# Reshaping an antibody interface on a heavy-metal-associated domain

The surface this antibody covers spans two helices, a short loop and a strand whose backbone is open to hydrogen bonding. It belongs to a heavy-metal-associated domain-containing protein from Bacteroidota, and the binder is an Fv, a pair of heavy and light variable domains.

Target sequence: MKNKEFKFKTNINCGGCIAKVKPALDGEVGIKNWHVDTDNTDKILTVELDSIEEDIVVEIIKAKGFSIENL

Starting design: VH: EVQLVESGGGLVQPGGSLRLSCAASGFTLSRYMMHWVRQAPGKGLEWVAYIYPSFDDTSYADSVKGRFTISADTSKNTAYLQMNSLRAEDTAVYYCARMGPGAAYSSGGGGGTSETYWGQGTLVTVSS VL: DIQMTQSPSSLSASVGDRVTITCRASQSIYSLLAWYQQKPGKAPKLLIYSARNLASGVPSRFSGSRSGTDFTLTISSLQPEDFATYYCQQYFDYPLTFGQGTKVEIK

The two are predicted to dock like this:
């Protein structure tokens, strides 16, 4: 597998928050898989990336008004 | 095979009500965001509402807020649009659509290639 | 709300022509733009997502591009089956919004 997995601490904490980020995350071709563990205290966003840098994910999440930091 | 079948359209007087149904087959509706999009005769497309059934999360266009309610019955694999206080400008073909991939997890997710499925549409005519 | 301004509203072209349709967003939407084709009496069909990526089964004569908030759908060699109305749609933020549509007529 040449894809890389990244995890981020976020404040994506509800269904409406998921609805705000889902179209953007689904629409980025280099994001092969993603999910948010909203039950986790840290609201961990896990992404599988192919040929793009994790900074793109950070930019998208911040553009939607959420906090995000690398783990 | 993924299919979406809308029903419930018809002729109704201003101030009246209708409930539209979107019966889904070939996938588990609760894992997807489901949308209603309408098109007035001879006009363009207008987004109406979404539901994300796993979270019971909904959102509406300003033109329908307070009058329309989107819902889902996951046991029947069906989404609904309850339309109240109908106006002439609500006259349109109403489509339900599955936009984007499903989540592998109940907490939300997605990815992969984009897939979009639309029903055939159901006509709602609001006229005296 | 994000306004999508699409131009032209209609055009006529001959089979084999190169056709270009443009769509401008009122703010940055990144590459979160789809193009749809709609034929009379039918539901819209997704052609392009993420500004430039072809949907499954879409012929390669269709292509999309982005320059800032300006987006372009190009049909490199118009075919008779491409007679349709085309819509752009942003999916960066709610409400989801569509362009006004471009009707492509074959001479």
């Amino acid at each position: 597998m040449k894809n890389k997995e990244f995890k981020f601490k976020t404040n994506i904490n509800c269904g409406g928050c998921i609805a705000k980020v889902k179209p953007a995350l689904d629409g980025e071709v280099g994001i092969k898989n993603w999910h948010v563990d909203t039950d986790n205290t840290d609201k961990i966003l896990t992404v599988e990336l192919d040929s793009i840098e994790e900074d793109i994910v950070v930019e998208i999440i911040k553009a939607k008004g959420f906090s995000i930091e690398n783990l | 095979e993924v299919q979406l079948v809308e029903s419930g359209g018809g002729l109704v007087q201003p101030g009246g009500s209708l409930r539209l149904s979107c019966a889904a087959s070939g996938f588990t509706l609760s894992r997807y965001m489901m949308h209603w999009v309408r098109q007035a005769p001879g006009k363009g497309l207008e987004w109406v509402a979404y539901i994300y059934p796993s979270f019971d999360d909904t959102s509406y266009a300003d033109s329908v807020k307070g009058r329309f309610t989107i819902s889902a019955d996951t046991s029947k694999n069906t989404a609904y649009l309850q339309m109240n206080s109908l106006r002439a400008e609500d006259t349109a073909v109403y489509y339900c659509a599955r936009m984007g991939p499903g989540a592998a997890y109940s907490s939300g997710g997605g990815g992969g290639t984009s897939e979009t499925y639309w029903g055939q549409g159901t006509l709602v005519t609001v006229s005296s | 709300d994000i306004q999508m301004t699409q131009s032209p509203s209609s055009l006529s072209a001959s089979v084999g022509d190169r056709v270009t349709i443009t769509c401008r967003a009122s703010q940055s939407i990144y590459s979160l733009l789809a193009w749809y084709q709609q034929k009379p009496g039918k539901a819209p069909k997704l052609l392009i997502y993420s500004a430039r990526n072809l949907a499954s089964g879409v012929p390669s004569r269709f292509s999309g591009s982005r320059s800032g908030t300006d987006f372009t759908l190009t049909i490199s060699s118009l075919q008779p089956e491409d007679f349709a109305t085309y819509y752009c749609q942003q999916y960066f933020d709610y409400p989801l919004t569509f362009g006004q549509g471009t009707k492509v007529e074959i001479k």

All structures and binding changes here come from computer predictions, not lab measurements. Binder residues are labelled heavy or light, and unlabelled residues are the target's. Numbering runs sequentially along each chain.

At the start, the heavy chain covers the first helix around A19 and K22 and lays its glycine-rich CDR-H3 along the strand at W34 and V36. The light chain covers P23, A24 and G27 and reaches K64 on the second helix. Each variant is built from the current lead, initially the starting design.

## Heavy Y105H

Predicted binding drops with heavy Y105H. The original CDR-H3 tyrosine only grazes H35, and the variant cannot be placed reliably on the target, so the contacts do not explain the loss.

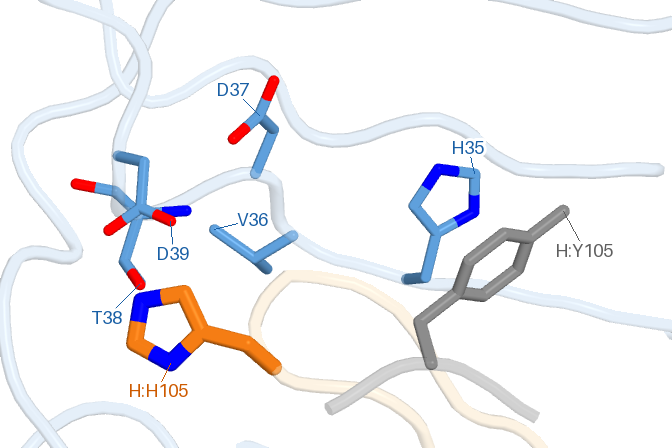
Heavy Y105H overlaid on the earlier pose near H35 to D39, with the old side chain gray, the new one orange and target residues blue. Dashes in these pictures mark polar contacts in a single prediction; the text counts only contacts that most of the models share.

## Light Y91G

The light Y91G variant is predicted to perform far worse than the current lead. This CDR-L3 tyrosine rests against P23 and G27, where the helix offers a ring a shallow place to sit. Glycine removes that packing, apparently with nothing in this design to compensate, and no dependable complex emerges.

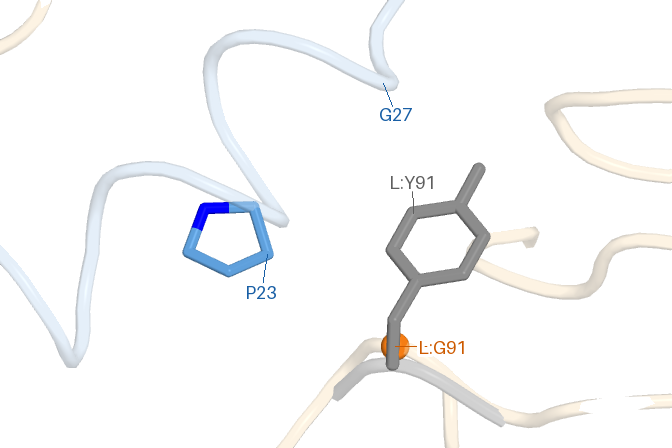
Light Y91G overlaid on the earlier pose beside P23 and G27.

## Heavy M33Y

Between the current lead and heavy M33Y, the better predicted binder is the lead, by a wide margin. The CDR-H1 methionine fits against A19 and K22. A rigid, wider tyrosine may not fit where a flexible chain does, though the variant's placement is too uncertain to confirm this.

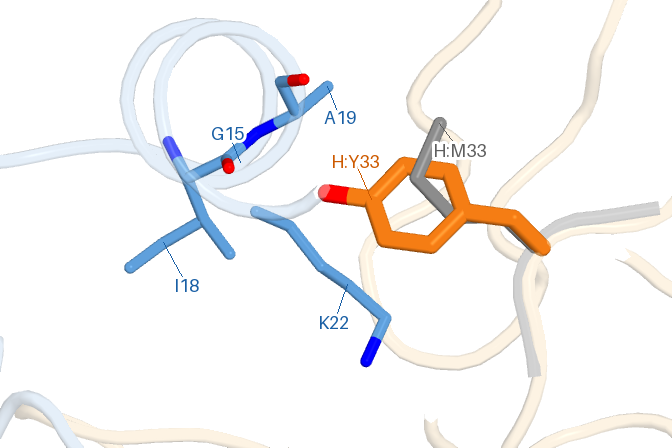
Heavy M33Y overlaid on the earlier pose near I18, A19 and K22.

## Heavy G109S

Swapped into the current lead, heavy G109S impairs predicted binding. The glycine's backbone hydrogen-bonds to K22 from CDR-H3. Serine allows fewer backbone shapes and may disturb that geometry, but its own contacts are unresolved.

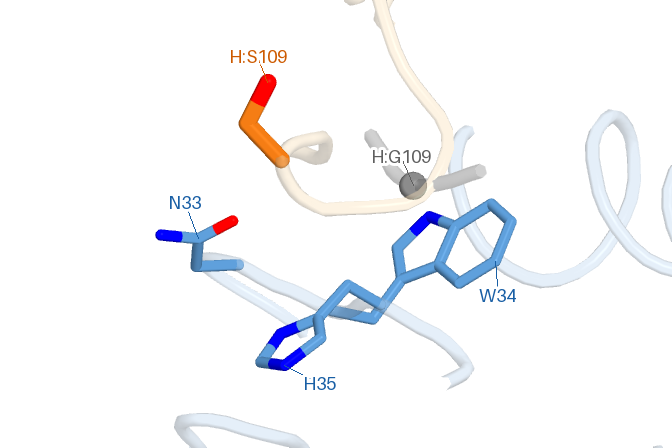
Heavy G109S overlaid on the earlier pose beside N33, W34 and H35.

## Heavy G110S, light Y91F and light D93R

Together, heavy G110S, light Y91F and light D93R leave predicted affinity greatly diminished. In the lead, heavy G110 pairs backbone to backbone with W34, light Y91 covers P23 and G27, and light D93 forms a salt bridge with K64.

The variant has no trustworthy bound structure. Arginine would put a positive charge beside the target's lysine, a plausible cost, but the three effects cannot be separated.

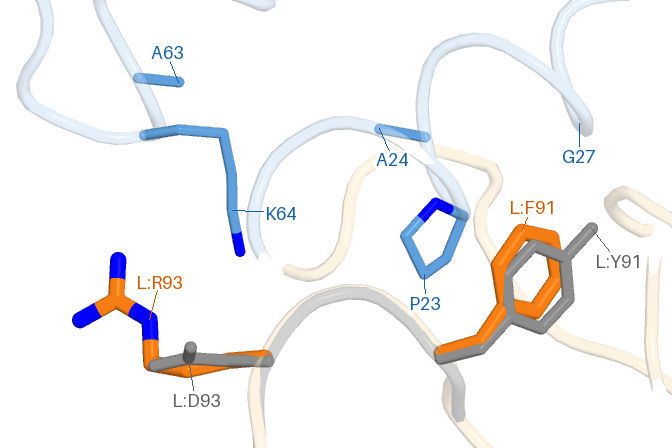
Light Y91F and light D93R overlaid on the earlier pose near P23, G27 and K64.

## Heavy D57S, heavy G112P and light N53Y

Following heavy D57S, heavy G112P and light N53Y, computed affinity decreases sharply. Beforehand, heavy D57 meets G15, light N53 meets V29, and heavy G112 brushes D26, I31 and K32. Proline could restrict CDR-H3, or tyrosine could crowd the target's loop. Without a reliable complex, neither can be singled out.

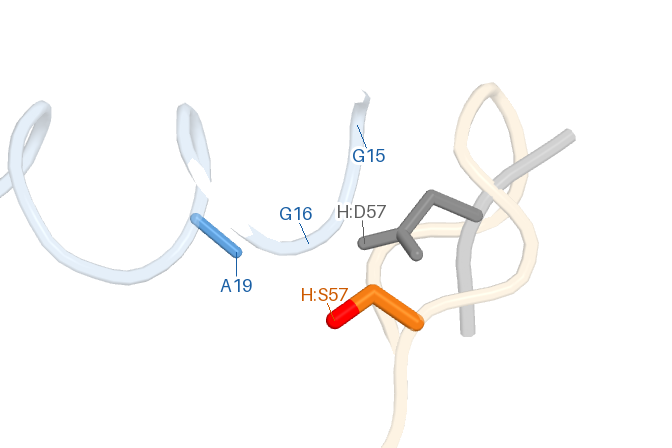
Heavy D57S near G15, G16 and A19.

## Heavy G110M

With heavy G110M, predicted binding falls steeply. The glycine hydrogen-bonds to the backbone of W34, while the methionine variant finds no convincing binding arrangement. This particular pairing of loop and strand may depend on glycine, so that a side chain would require the loop to rearrange. The starting design remains the lead.

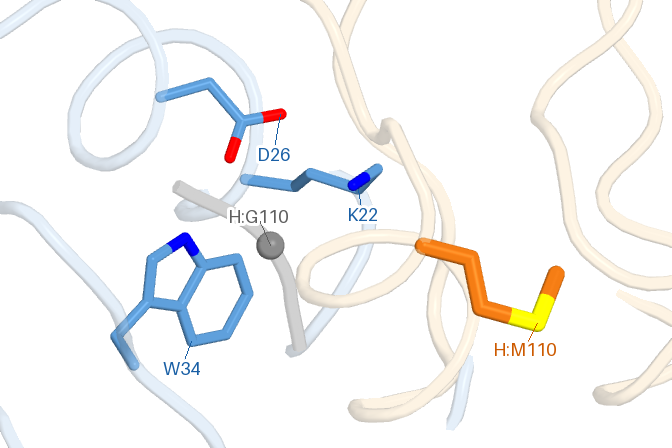
Heavy G110M overlaid on the earlier pose near K22, D26 and W34.

## Heavy P101R and light Y30F

The variant with heavy P101R and light Y30F is predicted to outperform the current lead, and both substitutions carry forward.

In CDR-H3, the proline lies against D26 and makes a backbone hydrogen bond to K22. Arginine keeps both contacts and adds hydrogen bonds to D26 and the backbones of I31 and K32. Its long side chain, tipped with donors, suits exposed carbonyl oxygens.

In CDR-L1, phenylalanine retains the tyrosine's packing with E59 and A63 and adds the hydrophobic I60. Elsewhere, light Y49 gains V29 and heavy G111 loses its bond to D26. Either substitution, or both, could account for the gain.

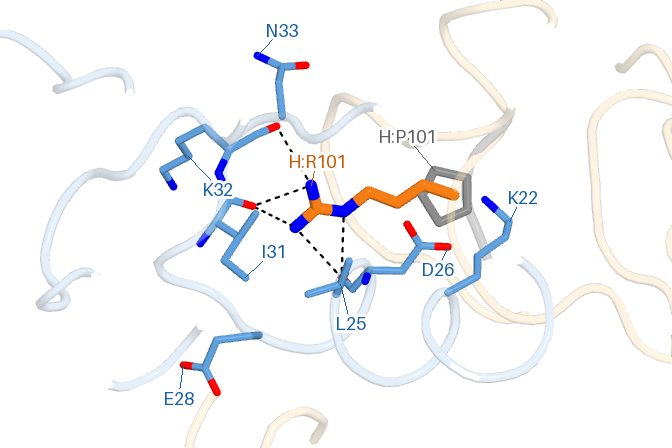
Heavy P101R among K22, D26, I31 and K32.

## Light L32V

Of the current lead and light L32V, the better predicted binder is the variant, which becomes the new lead. Both side chains touch A24 and G27 from CDR-L1, so the shorter valine may help by letting its neighbours settle differently. Heavy Y52 gains A19 and light F92 trades A63 for A24, while heavy Y105 loses packing with H35.

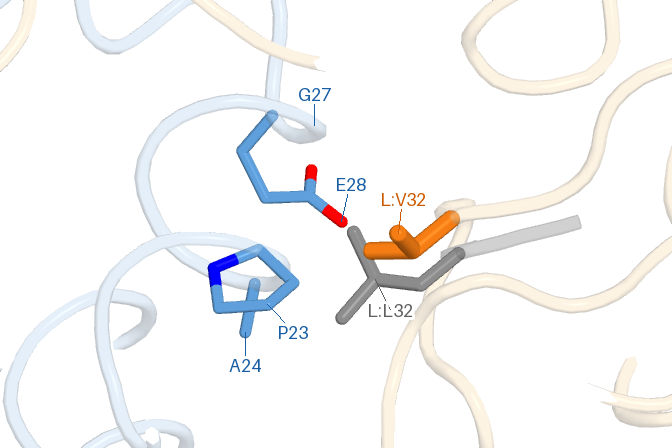
Light L32V beside P23, A24, G27 and E28.

## Heavy F55Y and heavy G111Y

Introducing heavy F55Y and heavy G111Y severely impairs modelled binding. Heavy F55, in CDR-H2, covers the nonpolar G15 and I18, and heavy G111 skims K32 and N33. A hydroxyl may be unwelcome at the first site, or a large ring at the second. The variant's placement is too uncertain to say.

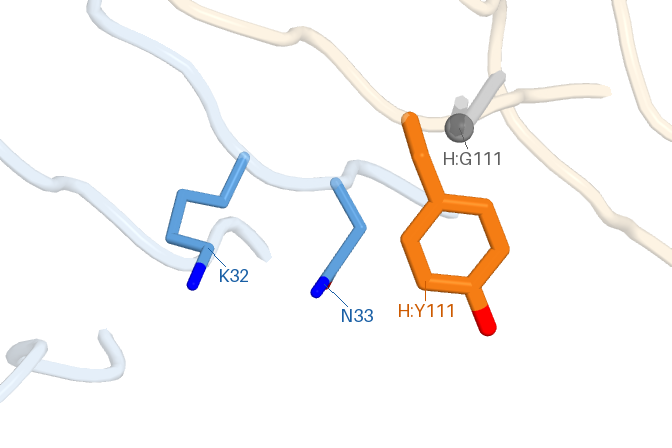
Heavy G111Y next to K32 and N33.

## Heavy G110Y, light R52S and light Y91G

With heavy G110Y, light R52S and light Y91G, predicted affinity improves over the current lead. All three carry forward.

Heavy Y110 packs against N33 and gives up the glycine's bond to W34. The loop appears to slip by one residue: backbone bonds to V36, K22 and W34 now come from heavy S107, heavy G108 and heavy G109.

Light S52 grazes V29, where the arginine had no stable contact. Light G91 gives up packing with G27 and only brushes P23 and A24. Meanwhile, light S31 gains hydrogen bonds to E28 and V29, heavy M33 reaches P23, and heavy R101 loses a bond to E28.

Light Y91G alone was very costly in the starting design, as was methionine at heavy position 110. The value of a substitution here seems to depend on its companions, and none of these three can take individual credit.

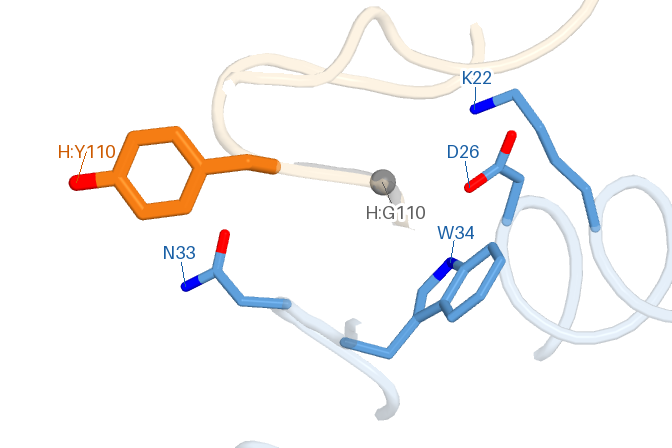
Heavy G110Y near K22, D26, N33 and W34.

## Heavy M33A and heavy F55Y

After heavy M33A and heavy F55Y, expected affinity decreases greatly. Alanine holds none of the methionine's contacts with A19, K22 and P23, and heavy Y50 also loses A19. The new tyrosine keeps G15 and I18 and adds A19. Lost packing over the helix is a likely cause, although heavy F55Y now appears in two poor variants and may contribute.

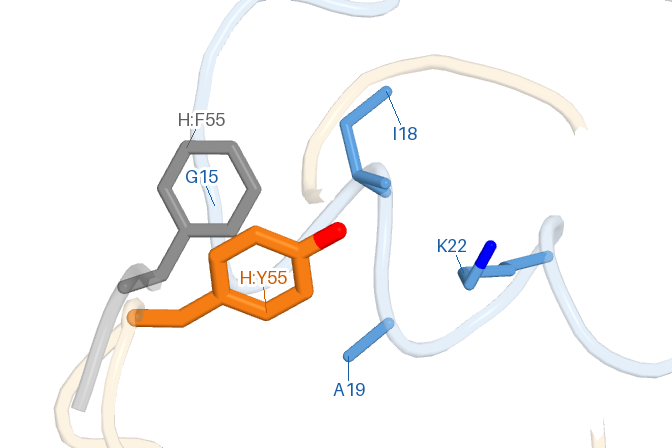
Heavy F55Y near G15, I18, A19 and K22.

## Heavy Y52D, heavy A104G and heavy G111L

Given heavy Y52D, heavy A104G and heavy G111L, predicted binding drops far below the lead's. The CDR-H2 tyrosine lies against K22, whereas aspartate hardly reaches it despite the complementary charge. Heavy L111 loses the glycine's backbone bond to N33.

Heavy G104, unlike the alanine, bonds to K22, and heavy G102 and light S50 also gain hydrogen bonds. However, heavy M33 loses A19 and P23, and heavy Y50 loses A19. The new bonds apparently cannot make up for those losses.

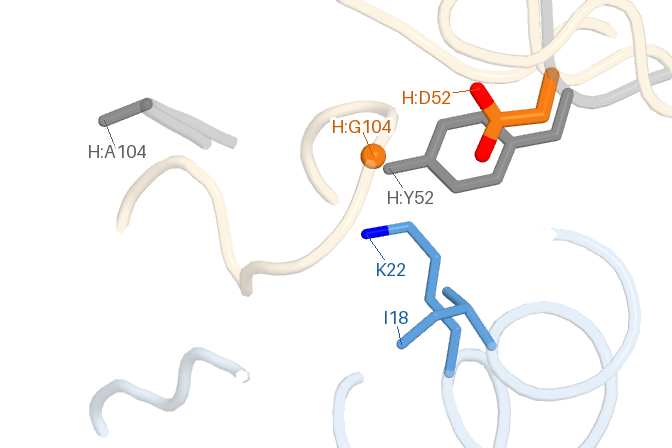
Heavy Y52D and heavy A104G near I18 and K22.

## Heavy R101Y

The heavy R101Y variant is predicted to perform worse than the current lead. Arginine's hydrogen bonds with K22, D26, I31 and K32 give way to glancing contact with K22 and D26. Heavy S114 loses its bond to D26 and heavy M33 loses P23, though heavy D57 gains G16 and light F92 gains I60. This single substitution suggests that arginine's reach and donors matter more here than bulk.

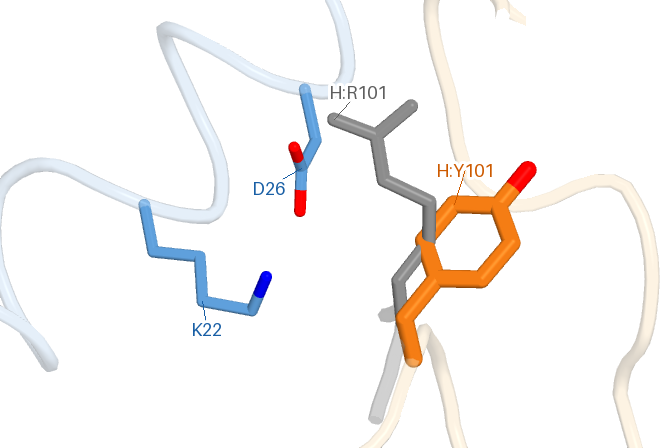
Heavy R101Y near K22 and D26, with the old binder overlaid on the new pose.

## Heavy Y110H

Between the current lead and heavy Y110H, neither is clearly the better predicted binder, so tyrosine stays. Tyrosine packs against N33, while histidine engages it through a backbone hydrogen bond. One interaction may roughly offset the other.

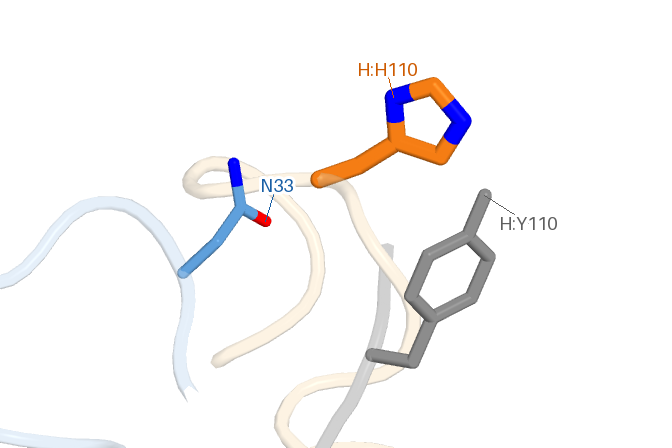
Heavy Y110H beside N33, with the old binder overlaid on the new pose.

## The resulting design and what the target wants

The best design carries heavy P101R and G110Y with light Y30F, L32V, R52S and Y91G. It is predicted to bind far better than the start, with a confidently modelled interface.

Final sequence: VH: EVQLVESGGGLVQPGGSLRLSCAASGFTLSRYMMHWVRQAPGKGLEWVAYIYPSFDDTSYADSVKGRFTISADTSKNTAYLQMNSLRAEDTAVYYCARMGRGAAYSSGGYGGTSETYWGQGTLVTVSS VL: DIQMTQSPSSLSASVGDRVTITCRASQSIFSVLAWYQQKPGKAPKLLIYSASNLASGVPSRFSGSRSGTDFTLTISSLQPEDFATYYCQQGFDYPLTFGQGTKVEIK

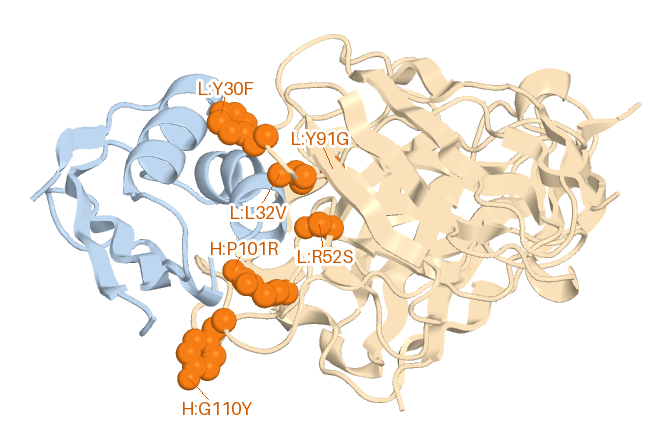
The final complex, with the target pale blue, the binder pale orange and side chains that differ from the start as orange spheres.

On the first helix, the predictions favor close packing: flexible heavy M33, aromatic heavy Y50, Y52 and F55, and compact light V32. Where that helix leads into the strand, they favor a long hydrogen-bond donor, heavy R101, with small, polar light S31 engaging the target's loop.

Along the strand, they favor backbone pairing by a glycine-rich CDR-H3, with tyrosine or histidine acceptable at heavy position 110 in the shifted loop. On the second helix, the best design places light F30 against I60 and acidic light D93 opposite K64, though neither is tested alone.

The predictions argue against tyrosine at heavy positions 33 and 101, and against adding side chains to the loop's glycines without supporting changes. More tentatively, since these come from combined substitutions, they discourage shrinking heavy M33 or heavy Y52, adding a hydroxyl to heavy F55, and placing a positive charge beside K64.